# Changing a minibinder's interface with a WYL domain protein

The target was a WYL domain-containing protein from Actinomadura, or possibly one domain of it: MSPSLSRDAELRVLGALCRALIARGLCVQMRDAIPGLTITRPGGTTKDVVGYVVVNRRKGVVSWWRVDNLHPVKDLDVAADRISAFMTEPAASYPPGHRP

The starting design was a 78-residue minibinder: MRREVKRLLWELNEASRGEGLPLDFFRIYYDLVNGDTPAAAEVLRRLRGRFRTPRQRRLYDEIFRLMREIIRRERAAQ

Predicted complex (target, then binder):
């Protein structure tokens, strides 16, 4: 179990993940007031948030809001790959609530 | 239990799309992930008046019930 992350480490993780997601073609914004990332739909407005990413500082994992998608902070490229793959998967890979 | 709360909360977020609440749901999610379920529940409670459809109200009620159960279990474990 890794030690709890400092606030500076939390922000560094989010910055690195943000860059990795943008490099993979996702529309991502880093938030100040609540440390985390918002992901918007490709081609949608900036108000069309489809995902939230936060850090669990005590566990040292990135948590992506769908269902318990947890990734160690040391594996940010794996996290970015997983998030990007989910956002681009065919609708048959999703629960109900098909993408248009 | 936390997994189910997250799933239902996402469904409520989807049912509320266009209500101008994405930062509120972000706060709830952040608090829940970091184990502060009382804070998450308080933010959710303050939004109750914004949930107008039967689907939103049903989801709100179930999420809030589960959050209270998590709080109860964690207090009993202390």
């Amino acid at each position: 179990m890794s030690p709890s992350l400092s606030r500076d480490a939390e922000l560094r993780v989010l910055g690195a993940l943000c860059r990795a997601l943008i490099a993979r073609g996702l529309c991502v914004q880093m938030r100040d007031a609540i440390p985390g990332l918002t992901i918007t739909r490709p081609g949608g407005t900036t108000k069309d948030v489809v995902g939230y990413v936060v850090v669990n500082r005590r566990k040292g994992v990135v948590s992506w809001w769908r269902v318990d998608n947890l990734h160690p902070v040391k594996d940010l490229d794996v996290a970015a790959d997983r998030i990007s793959a989910f956002m681009t998967e065919p609708a048959a890979s999703y629960p109900p609530g098909h993408r248009p | 239990m936390r997994r189910e709360v997250k799933r239902l909360l996402w469904e409520l977020n989807e049912a509320s799309r266009g209500e101008g609440l994405p930062l509120d749901f972000f706060r709830i999610y952040y608090d829940l992930v970091n184990g502060d379920t009382p804070a998450a529940a308080e933010v959710l409670r303050r939004l109750r008046g914004r949930f107008r459809t039967p689907r939103q109200r049903r989801l709100y009620d179930e999420i809030f019930r589960l959050m209270r159960e998590i709080i109860r279990r964690e207090r009993a474990a202390q």

The site lay mostly on the target's strands, where aromatic Tyr52 and Trp65 and nonpolar Ile34, Pro35 and Val54 sat among charged residues and accessible backbone groups. The binder faced it with helix 1 (including positions 3 to 13), a loop carrying Arg17, and helix 2 (including positions 22 to 34).

All structures and binding outcomes here were computed, not measured. Each mutant was built from and compared with the reference, the best design up to that point.

## Arg3 to Gln, Phe26 to Asn

The binder's Arg3 touched target Val67 and formed a salt bridge with Asp68, while its Phe26 lay against target Ile34, Tyr52, Val54 and their neighbors. In predicted binding, the mutant was inferior to the reference. It could not be docked reliably, but losing both a charge pair and a broad nonpolar contact was a plausible cause.

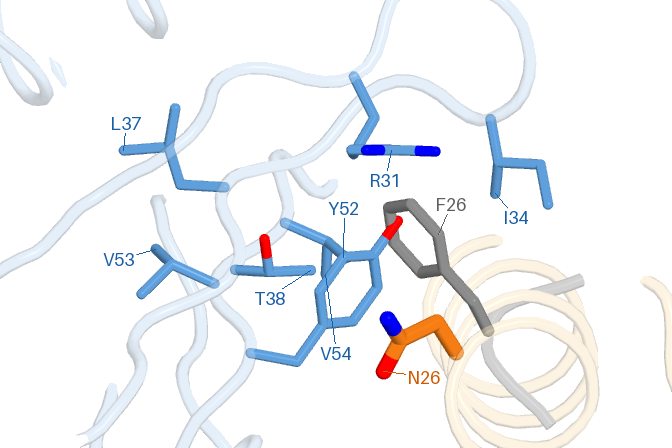
Phe26 to Asn near target Ile34, Tyr52 and Val54, with the old side chain gray, the new one orange and target residues blue. Only one of the repeated predictions is pictured each time, with dashes for its possible hydrogen bonds; a bond that most other predictions lack is treated as absent in the text.

## Tyr30 to Trp, Asn34 to Phe

The binder's Tyr30 rested on target Ile34, Pro35 and Val54, and its Asn34 hydrogen-bonded to the target backbone at Val55 and Arg57. Computed binding strength shrank sharply. No dependable pose emerged. Phenylalanine cannot replace asparagine's hydrogen bonds, and the larger rings may also have been hard to fit.

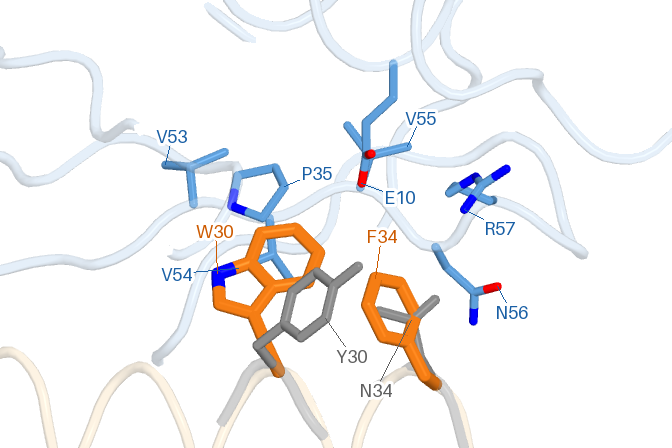
Tyr30 to Trp and Asn34 to Phe, overlaid on the reference pose near target Pro35, Val55 and Arg57.

## Asn13 to Gln, Tyr30 to Arg

The binder's Asn13 hydrogen-bonded to target Tyr52, and its Tyr30 covered the patch around target Pro35. With these changes, the modelled association seemed to deteriorate. The mutant's placement was too uncertain for contacts to explain why, or to implicate either change.

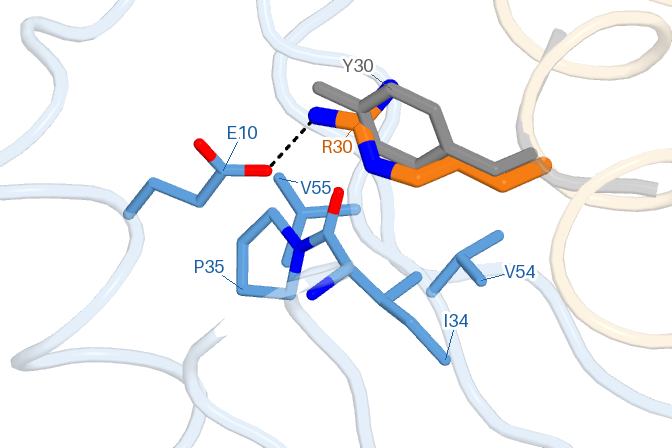
Tyr30 to Arg near target Glu10, Pro35 and Val54.

## Asn13 to His, Phe26 to Leu

Both original residues met target Tyr52, Asn13 through a hydrogen bond and Phe26 as part of its wide footprint. The pair of changes was predicted to make a superior binder, and this mutant became the reference.

His13 kept the hydrogen bond and also laid its ring against target Tyr52, a double role that may have helped. Leu26 retained target Arg31, Ile34, Gly36 and Tyr52 but released Thr38 and Val54. Elsewhere, binder Arg17 gained a salt bridge to target Asp48, and binder Tyr30 left target Ile34. Neither change could be credited alone.

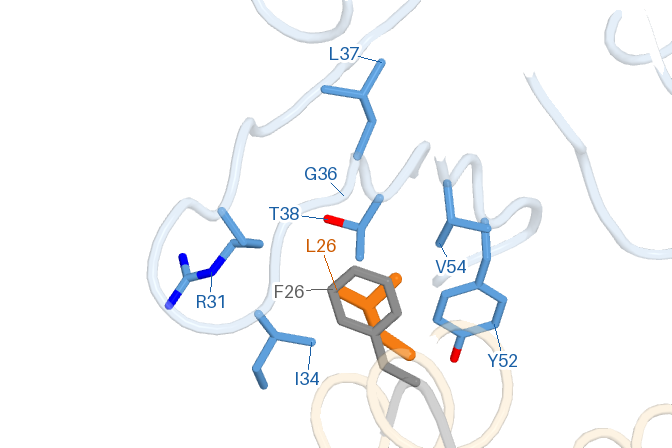
Phe26 to Leu among target Arg31, Ile34, Gly36 and Tyr52.

## Tyr29 to His, Asn34 to Val

Binder Tyr29 nestled among target Tyr52, Val54, Trp64 and Trp65, hydrogen-bonding to Ser63 and the Trp64 backbone. Binder Asn34 held the target backbone at Val55 and Arg57. Predicted binding strength fell steeply.

His29 lost both hydrogen bonds and the contact with target Tyr52, while Val34 only grazed target Val55. Histidine was probably too short, and valine has no polar side-chain group to offer.

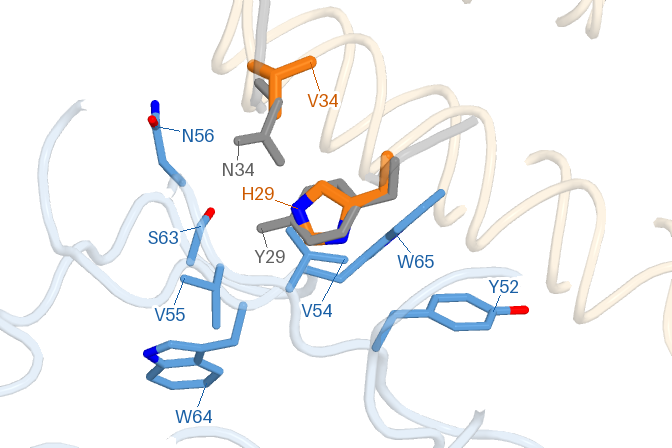
Tyr29 to His and Asn34 to Val near target Tyr52, Val55, Ser63 and Trp65.

## Trp10 to Thr, His13 to Ser

Binder Trp10 spanned target Val50, Tyr52, Trp65 and Arg66, and binder His13 engaged the same tyrosine. The computed association appeared to weaken.

Thr10 reached only target Trp65, and Ser13 kept the hydrogen bond without the packing. The smaller side chains likely left too much of the target's aromatic surface uncovered.

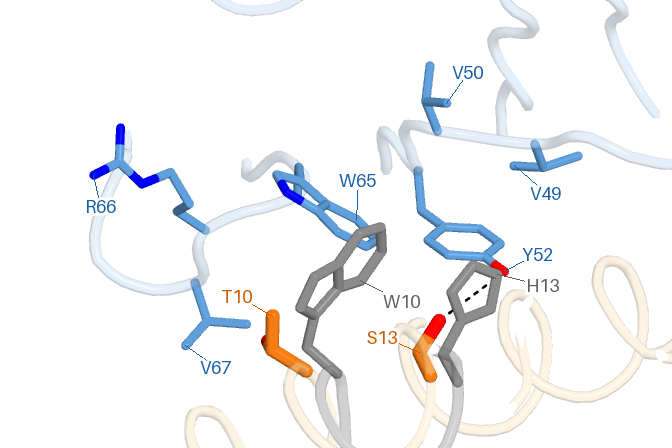
Trp10 to Thr and His13 to Ser facing target Val50, Tyr52 and Trp65.

## Pro22 to Lys, Leu23 to Ala

Early in helix 2, Pro22 touched target Lys47 and Val49, while binder Leu23 leaned on target Arg31. As a binder, this mutant was predicted to be far inferior to the reference.

Lys22 kept target Val49 and bonded to the Thr46 backbone, but Ala23 made only glancing contacts. Binder Tyr29 also lost target Tyr52 and its bond to the Trp64 backbone, suggesting that the disturbance spread along the helix.

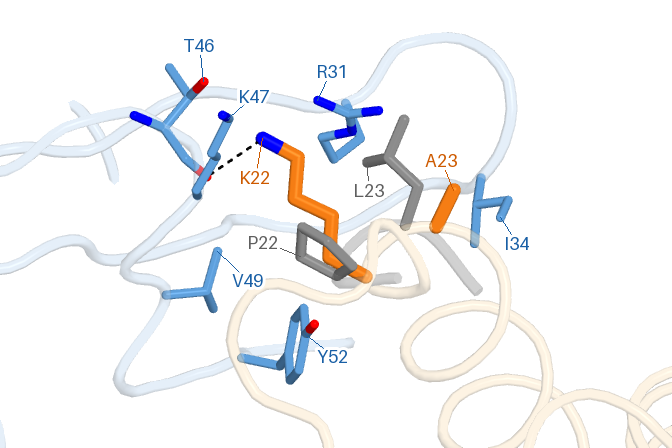
Pro22 to Lys and Leu23 to Ala near target Arg31, Thr46 and Val49.

## Lys6 to Leu, Tyr30 to Arg

Binder Lys6 made a backbone hydrogen bond to target Trp65 and a salt bridge with Asp68. Binder Tyr30 hydrogen-bonded to target Glu10 and touched Pro35 and Val54. Predicted binding strength grew, and both changes were carried into a new reference.

Arg30 formed a salt bridge with target Glu10 and lay along Ile34, Pro35 and Val54. That may have outweighed its closeness to the target's positive Arg57 and the faint contacts of binder Leu6. Arg30 had earlier fared worse alongside Gln13, however, so its value probably depended on context.

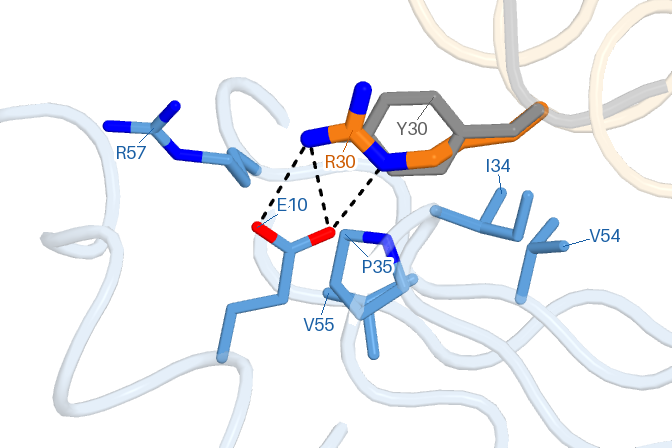
Tyr30 to Arg near target Glu10, Ile34, Pro35 and Arg57.

## Pro22 to Tyr, Leu26 to Ile

Binder Pro22 sat on target Val49, and binder Leu26 on target Arg31, Ile34, Gly36 and Tyr52. The modelled association seemed to worsen.

Tyr22 added target Lys47 and Tyr52, while Ile26 traded target Arg31 for Val54. Binder Phe25 lost its hold on target Tyr52, so the new packing may have displaced a more useful contact.

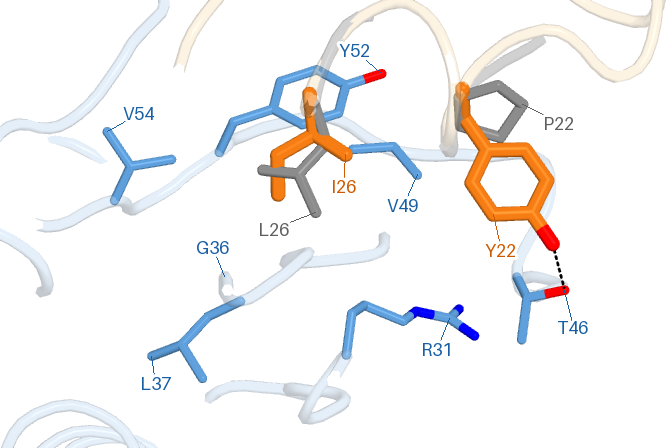
Pro22 to Tyr and Leu26 to Ile near target Val49, Tyr52 and Val54.

## Tyr29 to Phe, Arg30 to Lys

Binder Tyr29 hydrogen-bonded to target Ser63 and the backbone of Trp64 and Trp65, while binder Arg30 paired with target Glu10. These changes left the binder below the reference in expected affinity.

Phe29 preserved the ring's packing but none of those bonds. Lys30 kept the salt bridge but lost target Pro35. The missing hydroxyl was a likely cause, though it was not tested alone.

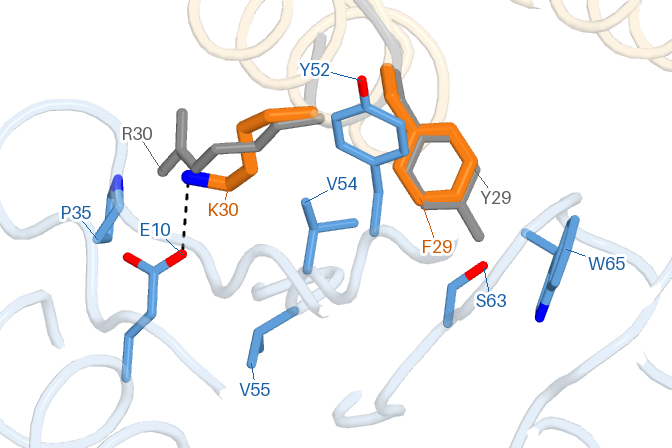
Tyr29 to Phe and Arg30 to Lys near target Glu10, Ser63 and Trp65.

## Trp10 to Glu, Tyr29 to Gln

The binder's Trp10 and Tyr29 both pressed against target Tyr52 and Trp65, from different helices. Computed binding strength dropped greatly.

The binder's new Glu10 formed a salt bridge with target Arg66 but abandoned Val50 and Tyr52. Gln29 touched only target Val54. A charge pair apparently could not make up for two aromatic rings and the tyrosine's hydrogen bonds.

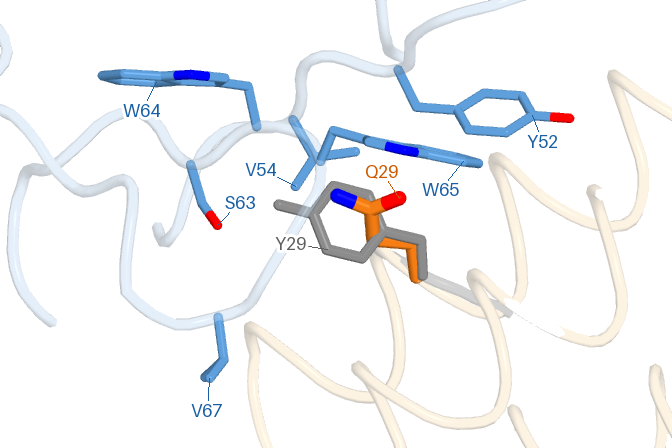
Tyr29 to Gln among target Tyr52, Val54, Ser63 and Trp65.

## Leu6 to Ile, Leu26 to Met

Binder Leu6 just brushed target Trp65 and Asp68, whereas binder Leu26 lay against the patch around target Gly36. The predicted association appeared to decline.

Ile6 gained a backbone hydrogen bond to target Trp65 and contact with Val67, and Met26 extended to target Thr38 and Val54. Yet binder Phe25 and Tyr29 both lost target Tyr52, which perhaps cost more than the additions supplied.

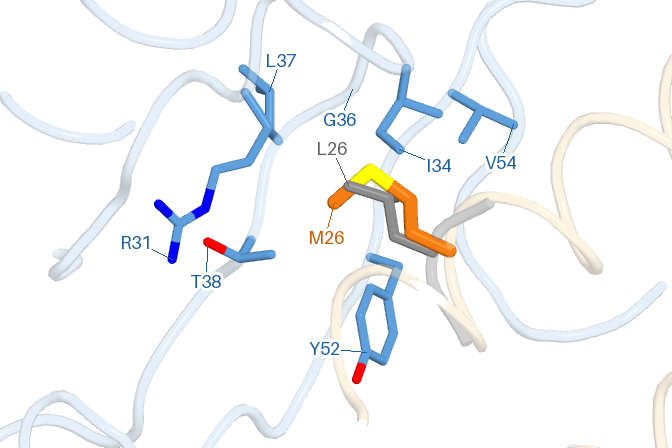
Leu26 to Met near target Ile34, Thr38, Tyr52 and Val54.

## Trp10 to Glu, Leu26 to Phe

Binder Trp10 bridged target Tyr52 and Trp65, and binder Leu26 bridged target Ile34 and Tyr52. In predicted binding, the mutant fell far behind the reference.

Its pose was unreliable, leaving no contacts to interpret. Phe26 had been accommodated in the starting design, which made the loss of tryptophan the likelier culprit.

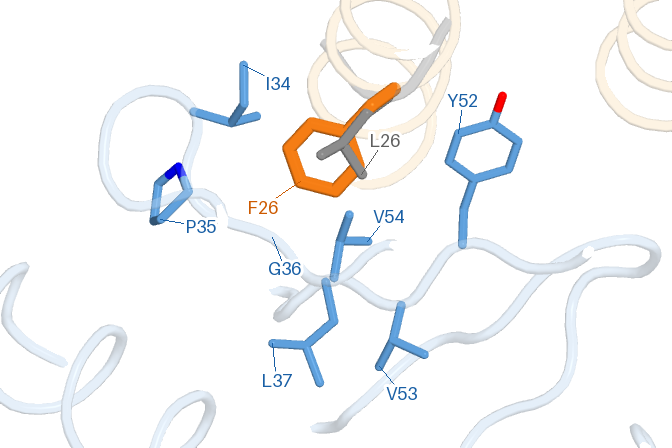
Leu26 to Phe, overlaid on the reference pose near target Ile34, Tyr52 and Val54.

## Arg17 to His, Val33 to Thr

From the binder's loop, Arg17 paired with target Asp48 and bonded to the Val49 backbone. Binder Val33 touched target Val54, Asn56 and Ser63. Expected binding strength diminished.

His17 made no lasting contact, and Thr33 lost target Ser63 while keeping its backbone bond to Asn56. Histidine probably lacked the reach and charge to stand in for arginine.

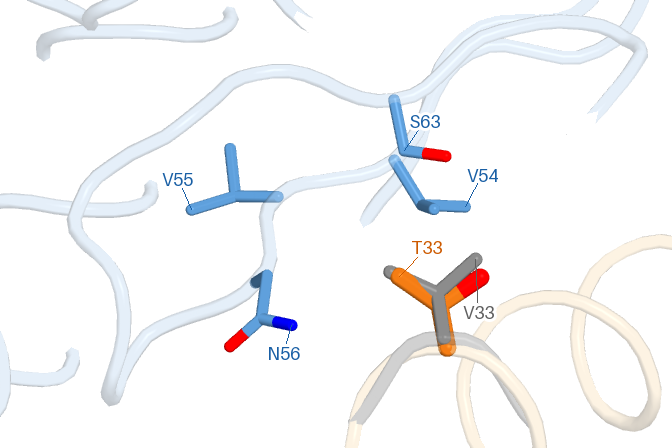
Val33 to Thr beside target Val54, Asn56 and Ser63.

## Trp10 to Glu, Asn34 to Lys

Binder Trp10 covered target Tyr52 and Trp65, while binder Asn34 bonded to the target backbone at Val55 and Arg57. The modelled association seemed to deteriorate severely.

Binder Glu10 again paired with target Arg66, but Lys34 found no steady partner and the pose shifted. Weakening two separate anchors may have let the binder slip.

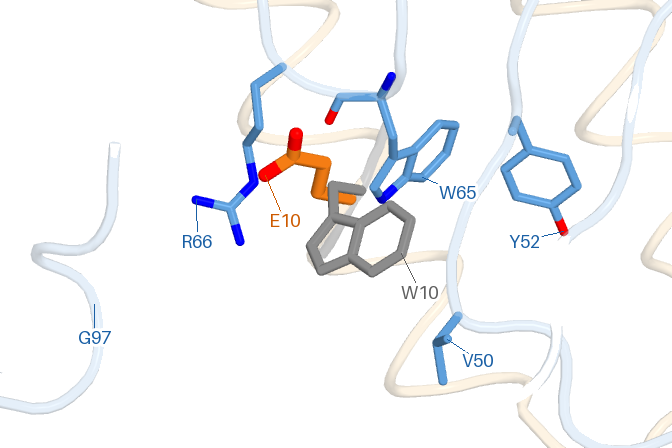
Trp10 to Glu near target Val50, Tyr52, Trp65 and Arg66.

## Arg30 to Gly, Val33 to Leu

Binder Arg30 linked target Glu10 with the Pro35 patch, and binder Val33 fitted against target Val54, Asn56 and Ser63. The changes were predicted to make a much poorer binder than the reference.

Gly30 scarcely reached target Val54, and Leu33 no longer packed against target Asn56 or Ser63. Besides removing the salt bridge, flexible glycine may have destabilized the helix.

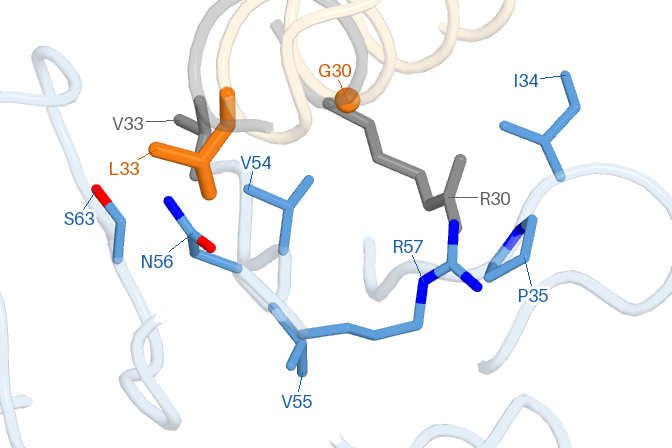
Arg30 to Gly and Val33 to Leu near target Pro35, Val54 and Asn56.

## Leu6 to Arg, Glu11 to Arg

Binder Leu6 only skimmed the target, and binder Glu11 had no consistent contact with it. Computed binding strength decreased.

Arg6 made a backbone hydrogen bond to target Trp65 and touched Val67, while Arg11 remained unengaged. These contacts did not explain the decline.

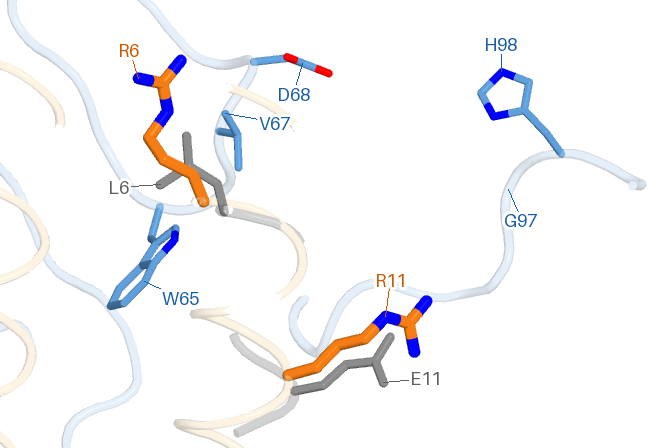
Leu6 to Arg and Glu11 to Arg, shown with target Trp65, Val67 and Asp68.

## His13 to Met, Tyr29 to Phe

Both binder residues combined packing with hydrogen bonds, His13 at target Tyr52 and Tyr29 along target Ser63 to Trp65. The predicted association appeared to weaken dramatically.

Met13 still touched target Tyr52, and Phe29 kept only target Tyr52 and Val54. Neither hydrogen-bonded, and binder Arg17 lost its salt bridge. The polar groups had probably helped hold the surrounding contacts in place.

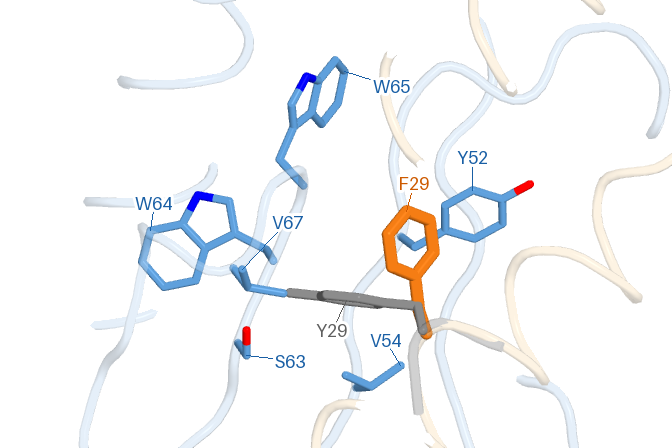
Tyr29 to Phe near target Tyr52, Val54, Ser63 and Trp65.

## The resulting design: Lys6 to Leu, Asn13 to His, Phe26 to Leu, Tyr30 to Arg

The best design overall carried these four changes. It had a confidently modelled interface and was predicted to bind far better than the starting design.

Its sequence was: MRREVLRLLWELHEASRGEGLPLDFLRIYRDLVNGDTPAAAEVLRRLRGRFRTPRQRRLYDEIFRLMREIIRRERAAQ

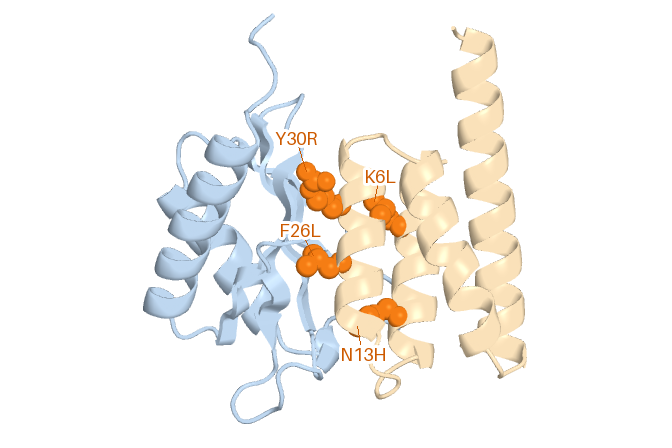
The final complex, with the target pale blue, the binder pale orange and side chains that differ from the start as orange spheres.

## What this target wants from a binder

Because changes came in pairs, preferences at single positions remained inferences. The predictions favored aromatic cover for target Tyr52 and Trp65, supplied by binder Trp10, Phe25 and Tyr29. They also favored well-placed hydrogen bonds: from binder Tyr29 to target Ser63 and the adjacent backbone, from binder His13 to target Tyr52, and from binder Asn34 to the target backbone at Val55 and Arg57.

Around that core, the predictions preferred modest nonpolar side chains on the binder, namely Pro22, Leu23, Leu26 and Val33. Long, positive arginines at binder positions 17 and 30 suited target Asp48 and Glu10, respectively. Binder Leu6 was retained but offered little direct contact.

The predictions argued against shrinking or charging the binder's Trp10, removing its Tyr29 hydroxyl, replacing its Asn34 with a side chain that misses the target backbone, or putting glycine at position 30. Extra contacts were no guarantee of progress, since mutants that gained them while loosening the binder's rings from target Tyr52 were predicted to bind more weakly.